The site chosen on this bacterial BrnT family toxin posed a problem of mixed chemistry. Aromatic and aliphatic side chains from its helices and loops lay among acidic residues, amides and exposed backbone, so a binder had to cover the greasy surface while leaving the polar groups with partners or access to water. The starting design was an 85-residue minibinder that met the site with its first helix, its second strand and neighbouring loops. All structures and outcomes here came from computation, and none was measured in a laboratory.

Target sequence: MDDIILAECIGFEWDDGNRIKNRIKHEVLHWECEQVFFNSPILIQQDVKHSQCETRYYILGQTDAGRKLFIVFTIRNQLVRVISARDMSKKERYAYEKA

Starting binder sequence: MEIEAPTIDEPLSPFGYLRFAYNVVKDWRRARGMLNSDLIESLSMELTPTRARIRFVMASGNEYIVDLELEDRRIRVAILYVYLR

In silico complex, binder last:
């Protein structure tokens, strides 16, 4: 399945702020986030409410170990920039598993 | 170490090349019982219309490079290079 939103991306952009914040707050490592983007199935939607200045998206997916994550990201210069990452809520897991 | 990997005959996007390369590395590591022992620290891709090079640097210092030869967005040849510390 070709993902139109991610199609032209060539990698990920991390800075220490995002890496440390997600690790401390939700115990999500940056490579766990990257795995989500590579493991099927994925669900991606634009976050219209928070896309006024820079388009934001969220993705539902799973790591290599099967950990189900909700990730908010943007795309800048063909690079995925993770804004936040956490485990899926019950509602999000239900939506992910039906797709 | 240099390994020719199986390819898929379909046109891909730039992210599709990245995903393909990720799975090449993952499959090689799984076959050798290494999947759960070494985490990706960084990943990068250099891309032209005819070639892609994807580099994985692991927390251990191990390195994997996947070189792709491309024609009309299709992977014609895929080579995995493995550098273990």
């Amino acid at each position: 399945m070709d993902d139109i939103i991610l199609a032209e991306c060539i990698g990920f952009e991390w800075d220490d702020g995002n890496r440390i914040k997600n690790r401390i707050k939700h115990e999500v490592l940056h490579w766990e986030c990257e795995q989500v983007f590579f493991n099927s199935p994925i669900l991606i939607q634009q976050d219209v409410k928070h896309s006024q200045c820079e388009t934001r998206y969220y993705i539902l997916g799973q790591t290599d170990a099967g950990r189900k994550l909700f990730i908010v990201f943007t795309i800048r210069n063909q690079l995925v920039r993770v804004i936040s990452a956490r485990d899926m809520s019950k509602k999000e897991r239900y939506a992910y598993e039906k797709a | 170490m240099e390994i020719e990997a199986p390819t898929i005959d379909e046109p891909l996007s730039p992210f599709g090349y990245l995903r393909f390369a990720y799975n090449v590395v993952k499959d090689w590591r799984r076959a050798r019982g290494m999947l759960n022992s070494d985490l990706i620290e960084s990943l990068s891709m250099e891309l032209t219309p005819t070639r892609a090079r994807i580099r994985f640097v692991m927390a251990s210092g191990n390195e994997y490079i996947v070189d792709l030869e491309l024609e009309d967005r299709r992977i014609r040849v895929a080579i995995l290079y493995v550098y273990l510390r």

L47A likely made the binder neither tighter nor looser than the starting design, according to the prediction. Binder L47, on the second strand, had only grazed target I10, and alanine made no lasting contact, so little was apparently at stake. Elsewhere, binder S13 and R19 picked up polar contacts with target D2, while binder E41 lost its backbone hydrogen bond to target H30.

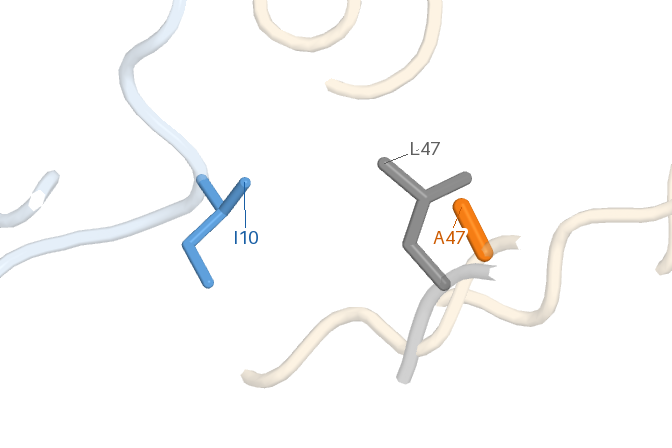
L47A beside target I10, with the old side chain in gray, the new one in orange and target residues in blue. In every panel, a dashed line is a polar contact in that particular model; only those that persist from model to model count as bonds in the text.

The L18V variant was predicted to bind less strongly than the starting design. Leucine, in the first helix, had rested against target F38, and valine touched both F38 and I10, although the bond from binder E41 to target H30 was lost. A shorter, beta-branched residue may have fitted less snugly or suited the helix less well.

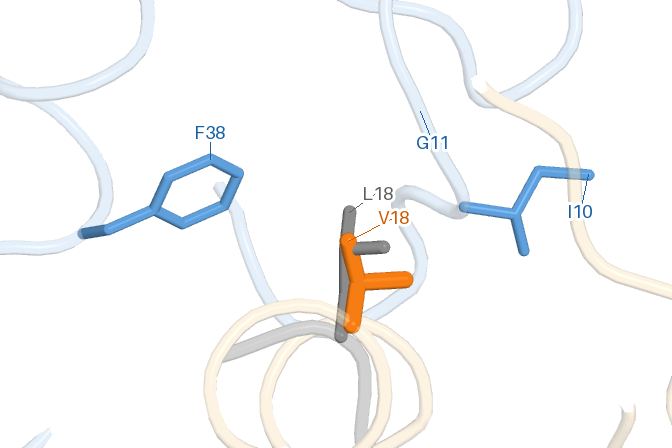
L18V with target I10, G11 and F38.

In predicted binding, N23H made the binder superior to the starting design. The asparagine, in the first helix, had no persistent partner, whereas histidine hydrogen-bonded to the backbone of target F38. The ring probably reached a polar group that the shorter amide could not hold. This became the best design so far.

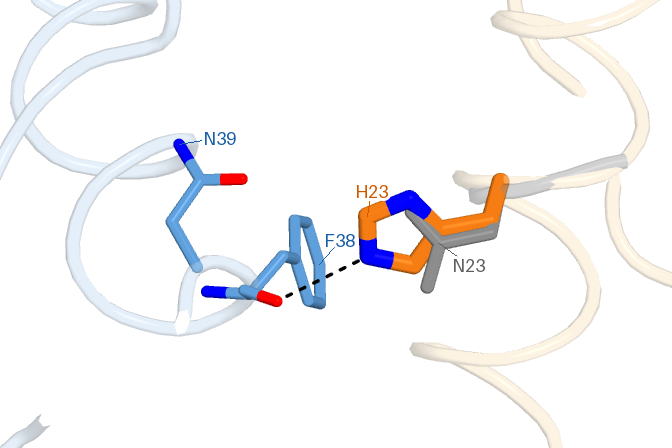
N23H with target F38 and N39.

When introduced together, S13I/F15W/M45L greatly impaired modelled binding. Isoleucine gave up the hydrogen bonds that binder S13 had made to target D2 and A7. Binder F15 had nestled among target L6, A7, C9, F12, F37 and F38; tryptophan kept these neighbours and reached V80, but lost the backbone hydrogen bonds to A7 and C9. Leucine at binder position 45 still touched target I10. The larger ring may have displaced the backbone, though its effect was not isolated.

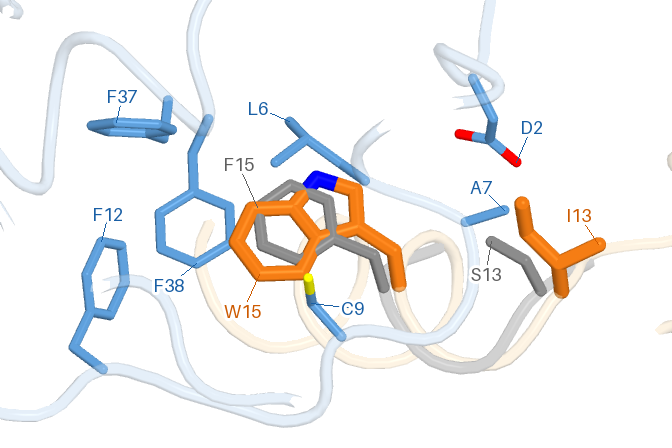
F15W and S13I with target D2, L6, A7, C9, F12, F37 and F38.

Following S13P, the target was expected to be bound about as well as by the best design so far. Proline, in the loop before the first helix, stayed against target A7 but dropped the serine's hydrogen bonds to D2 and A7. Those bonds were presumably dispensable, or proline's rigidity made up for them. The mutation was not kept at this point.

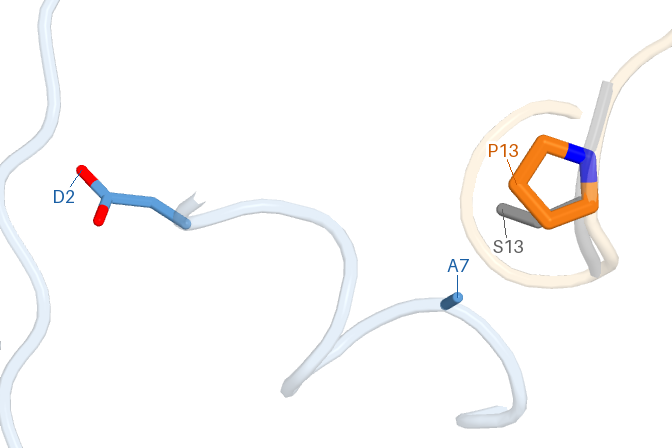
S13P with target D2 and A7.

F15V was predicted to make a far looser binder than the best design so far. Phenylalanine had filled the hydrophobic pocket around target L6, F37 and F38 while its backbone paired with A7 and C9. With valine, the binder could not be placed reliably on the target at all. This single change suggested that the ring was an anchor for which a small hydrophobic group was no substitute.

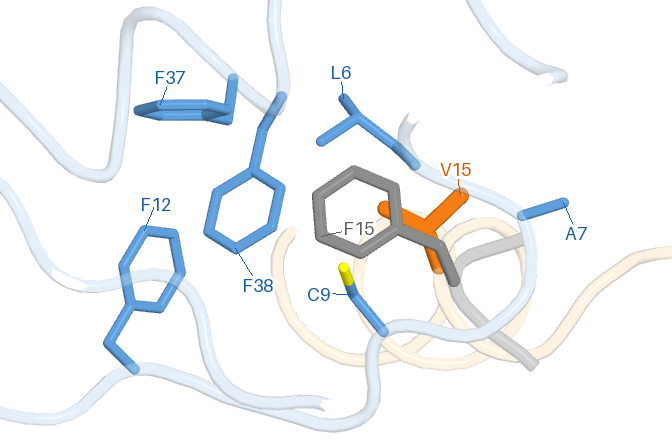
F15V with target L6, A7, C9, F12, F37 and F38.

The L18W/Y22H/I40N variant bound much less strongly in the prediction than the best design so far. Tryptophan spread from target F38 onto I10 and G11. Histidine stayed against F38 but lacked the tyrosine's hydrogen bond to target D64, while asparagine, in a loop, added one to target E34. Binder F15 also lost touch with target C9, and binder L43 with target F38. Crowding by tryptophan was one plausible cause, but the mutations could not be separated.

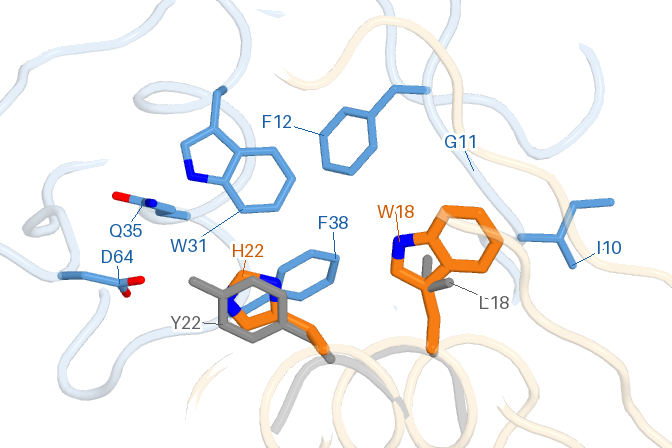
L18W and Y22H with target I10, G11, F12, W31, Q35, F38 and D64.

In computed binding, L43M left the binder on par with the best design so far and was not retained. Methionine, on the second strand, kept the leucine's contacts with target F12 and F38 and added E34. Either aliphatic side chain seemed able to cover these rings.

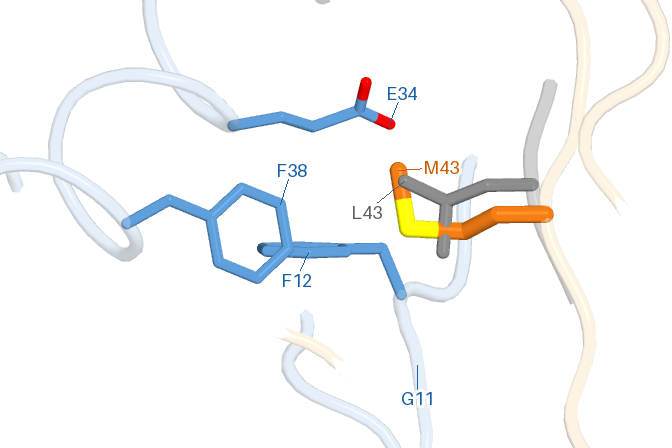
L43M with target G11, F12, E34 and F38.

Introducing S13P/I40T/L70I improved predicted binding, and all three mutations were carried forward. Proline again traded the serine's hydrogen bonds for simple contact with target A7. Threonine only brushed target H30 and W31, without the backbone bond that binder I40 had made to H30, and binder position 70, on the fourth strand, stayed clear of the target. Binder Y22 gained contact with target Q35. Since S13P alone had been neutral, the other mutations or the combination presumably mattered, but the contacts did not show how.

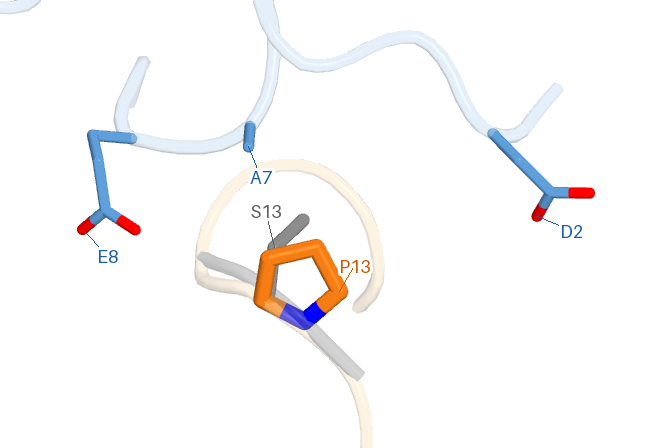
S13P with target D2, A7 and E8.

After L39H, the target was predicted to be bound better than by the best design so far, and the histidine was kept. Both old and new side chains at this loop position lay against target W31. Binder L43 gained contact with target E34, while binder Y22 left target Q35. A flat, polar ring may have suited the tryptophan and the surrounding water better than leucine did.

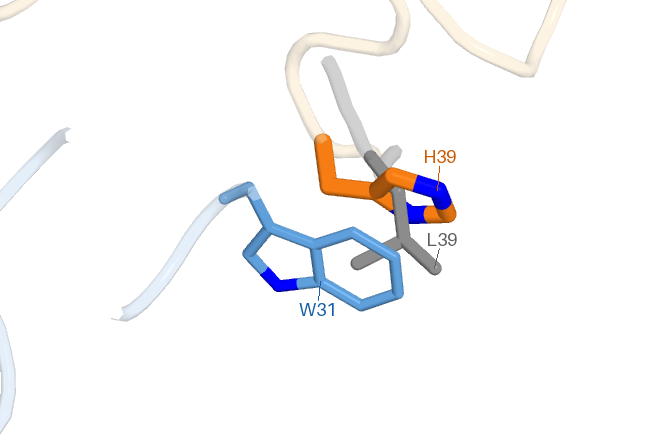
L39H with target W31.

T40S likely made the binder neither tighter nor looser in the model, so threonine stayed. Both residues made only glancing contact with target H30, W31 and E34, which suggested that the threonine's methyl group contributed little.

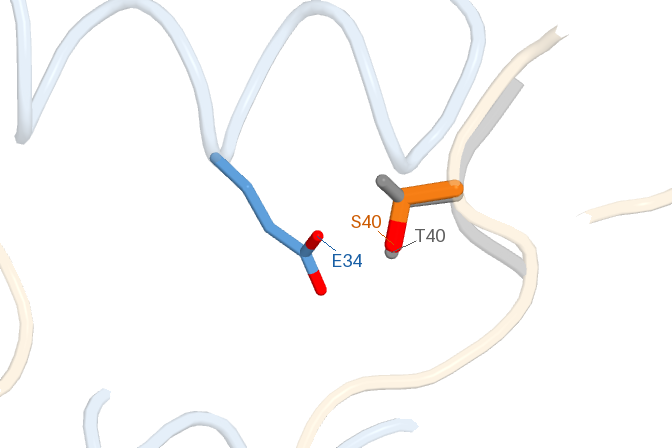
T40S with target E34.

The F15Y/R19D/L43Y variant was computed to bind far less strongly than the best design so far. Tyrosine at binder position 15 kept the backbone pairing with target A7 and C9, but exchanged nonpolar contact with F37 for a hydrogen bond to its backbone. Aspartate lost the bond that binder R19 had made to that same residue's backbone, and tyrosine at binder position 43 no longer touched target F12. Burying a hydroxyl and adding a negative charge to an acid-bordered site could both have been costly, though neither was tested alone.

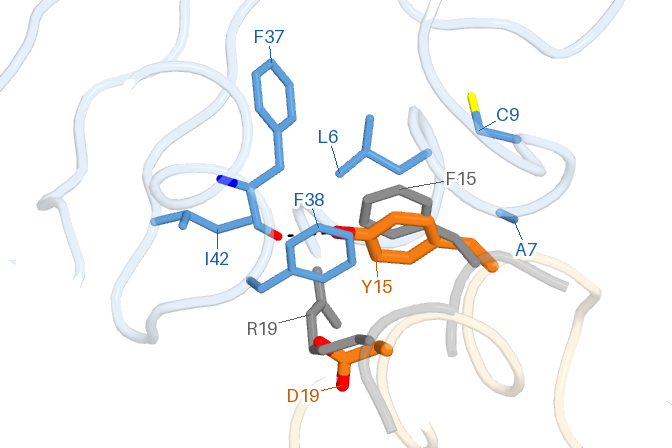
F15Y and R19D with target L6, A7, C9, F37, F38 and I42.

For predicted binding, L47A put the binder on par with the best design so far. As in the starting background, alanine gave up a faint contact with target I10, and this time binder L43 also moved off target E34. Neither appeared to matter much, and the leucine was left in place.

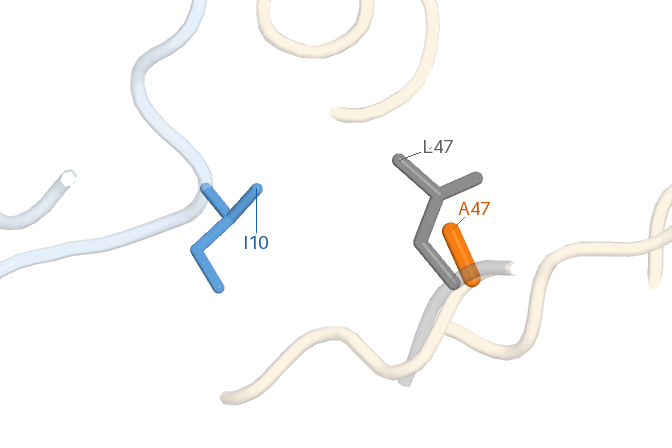
L47A with target I10.

When introduced into the binder, F15N/Y22R/E41L severely impaired predicted binding. No trustworthy arrangement of the complex emerged, so new contacts could not be assigned. The mutations replaced the ring in the pocket, the tyrosine bridging target F38 and D64, and the residue whose backbone bonded to target H30. Given the result with F15V, losing the phenylalanine might have been enough, although the others may have contributed.

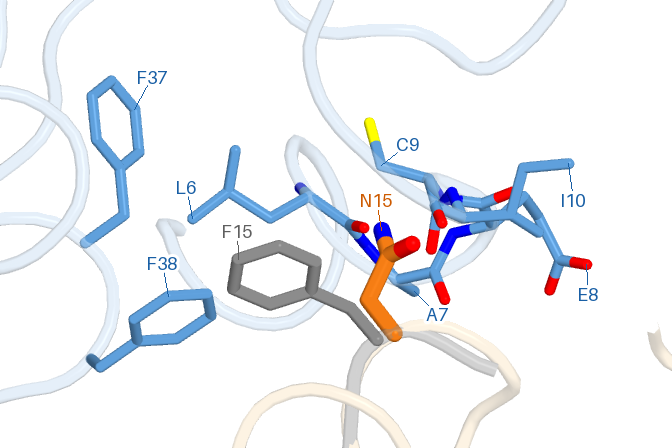
F15N, laid onto the earlier design's pose, with target L6, A7, E8, C9, I10, F37 and F38.

Following P14N/L18M/Y22M, the target was expected to be bound worse than by the best design so far. Asparagine, at the start of the first helix, added hydrogen bonds to the backbone of target A7 and E8, and methionine at binder position 18 extended onto target I10 and G11. However, methionine at position 22 could not hydrogen-bond to target D64, and binder H23 lost its bond to target F38. Gains at one end of the helix apparently did not repay losses farther along it.

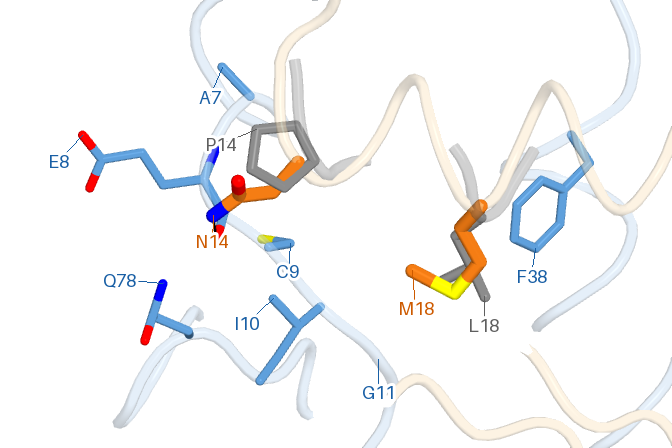
P14N and L18M with target A7, E8, C9, I10, G11, F38 and Q78.

L18D made the binder looser, in the prediction, than the best design so far. Aspartate still touched target F38, but binder L43 lost contact with target F12 and E34. A carboxylate against a phenyl ring probably shed water without finding a partner. Together with L18V, this suggested that the position needed both leucine's shape and its nonpolar character.

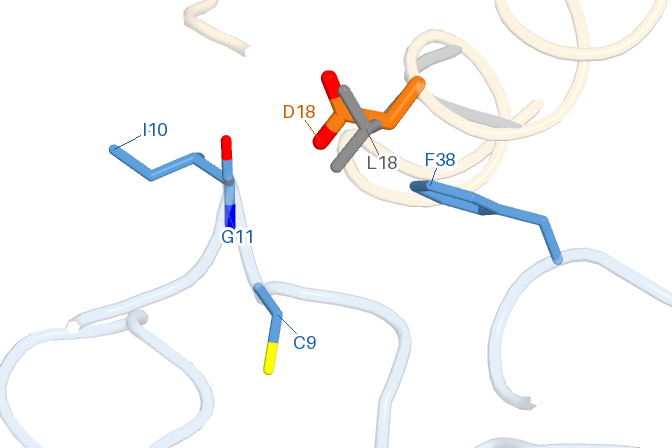
L18D with target C9, I10, G11 and F38.

The P49E variant was modelled as binding about as strongly as the best design so far and was not adopted. Neither proline nor glutamate in this binder loop engaged the target, which probably explained why the new charge was tolerated.

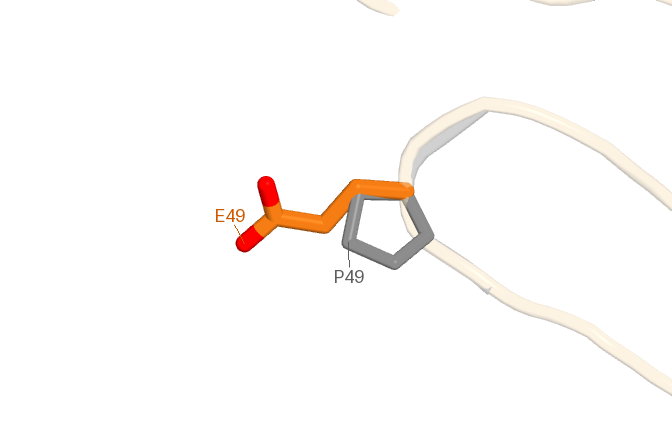
P49E, with no target residue close enough to be drawn.

In expected binding, H23N/K26R/M45I made the binder inferior to the best design so far. Restoring asparagine removed the hydrogen bond to the backbone of target F38. Arginine kept the hydrogen bond from binder K26 to target N39, but not its salt bridge with target D64, and isoleucine touched target I10 as methionine had. The decline agreed with the earlier gain from N23H, though the lost salt bridge may have shared the blame.

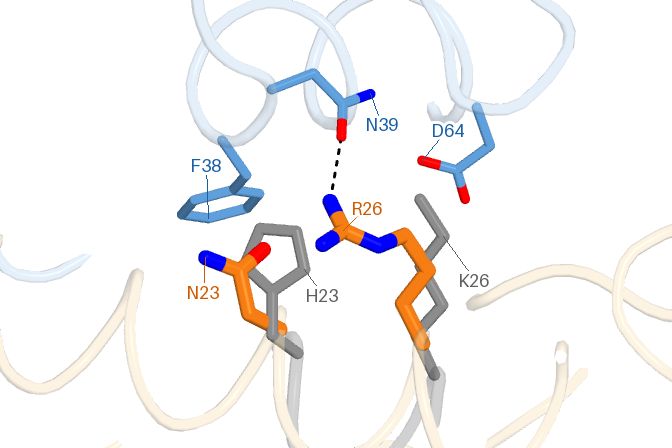
K26R and H23N with target F38, N39 and D64.

The best design overall carried S13P/N23H/L39H/I40T/L70I. It had a confidently modelled interface and was predicted to bind far better than the starting design.

Final binder sequence: MEIEAPTIDEPLPPFGYLRFAYHVVKDWRRARGMLNSDHTESLSMELTPTRARIRFVMASGNEYIVDLEIEDRRIRVAILYVYLR

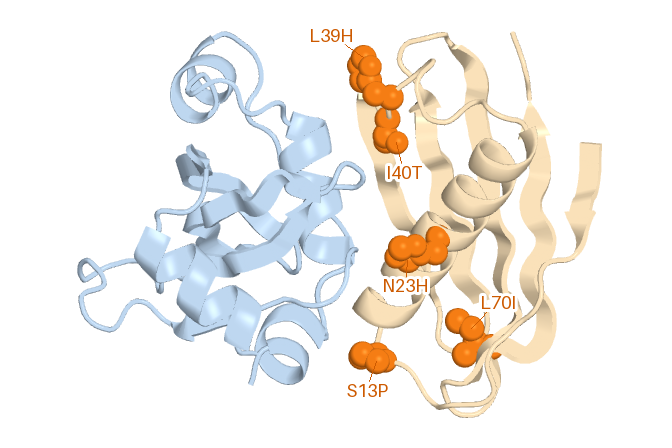
The final complex, with the target in pale blue, the binder in pale orange and side chains that differ from the start as orange spheres.

The predictions favored a binder anchored by F15, with its ring among target L6, F37 and F38 and its backbone paired with target A7 and C9. Every design that replaced it fared far worse, although only valine was tested alone. Around this anchor, they favored leucine at binder position 18 against target F38, and accepted leucine or methionine at 43 over target F12 and F38. Valine or aspartate at 18 was unfavorable, and the larger residues tried there in combinations brought no overall gain despite touching more of the target.

At the polar edge, the predictions favored histidine at binder position 23 for the backbone of target F38, and at 39 against target W31. Binder R19, bonded to the backbone of target F37, and binder Y22 and K26, both engaging target D64, also seemed worth keeping, though that evidence came only from combined mutations. Binder positions 13, 40, 47 and 49 tolerated the single changes tried. The main things to avoid were disturbing the phenylalanine anchor, placing charge against the aromatic patch, and giving up the polar contacts along its rim.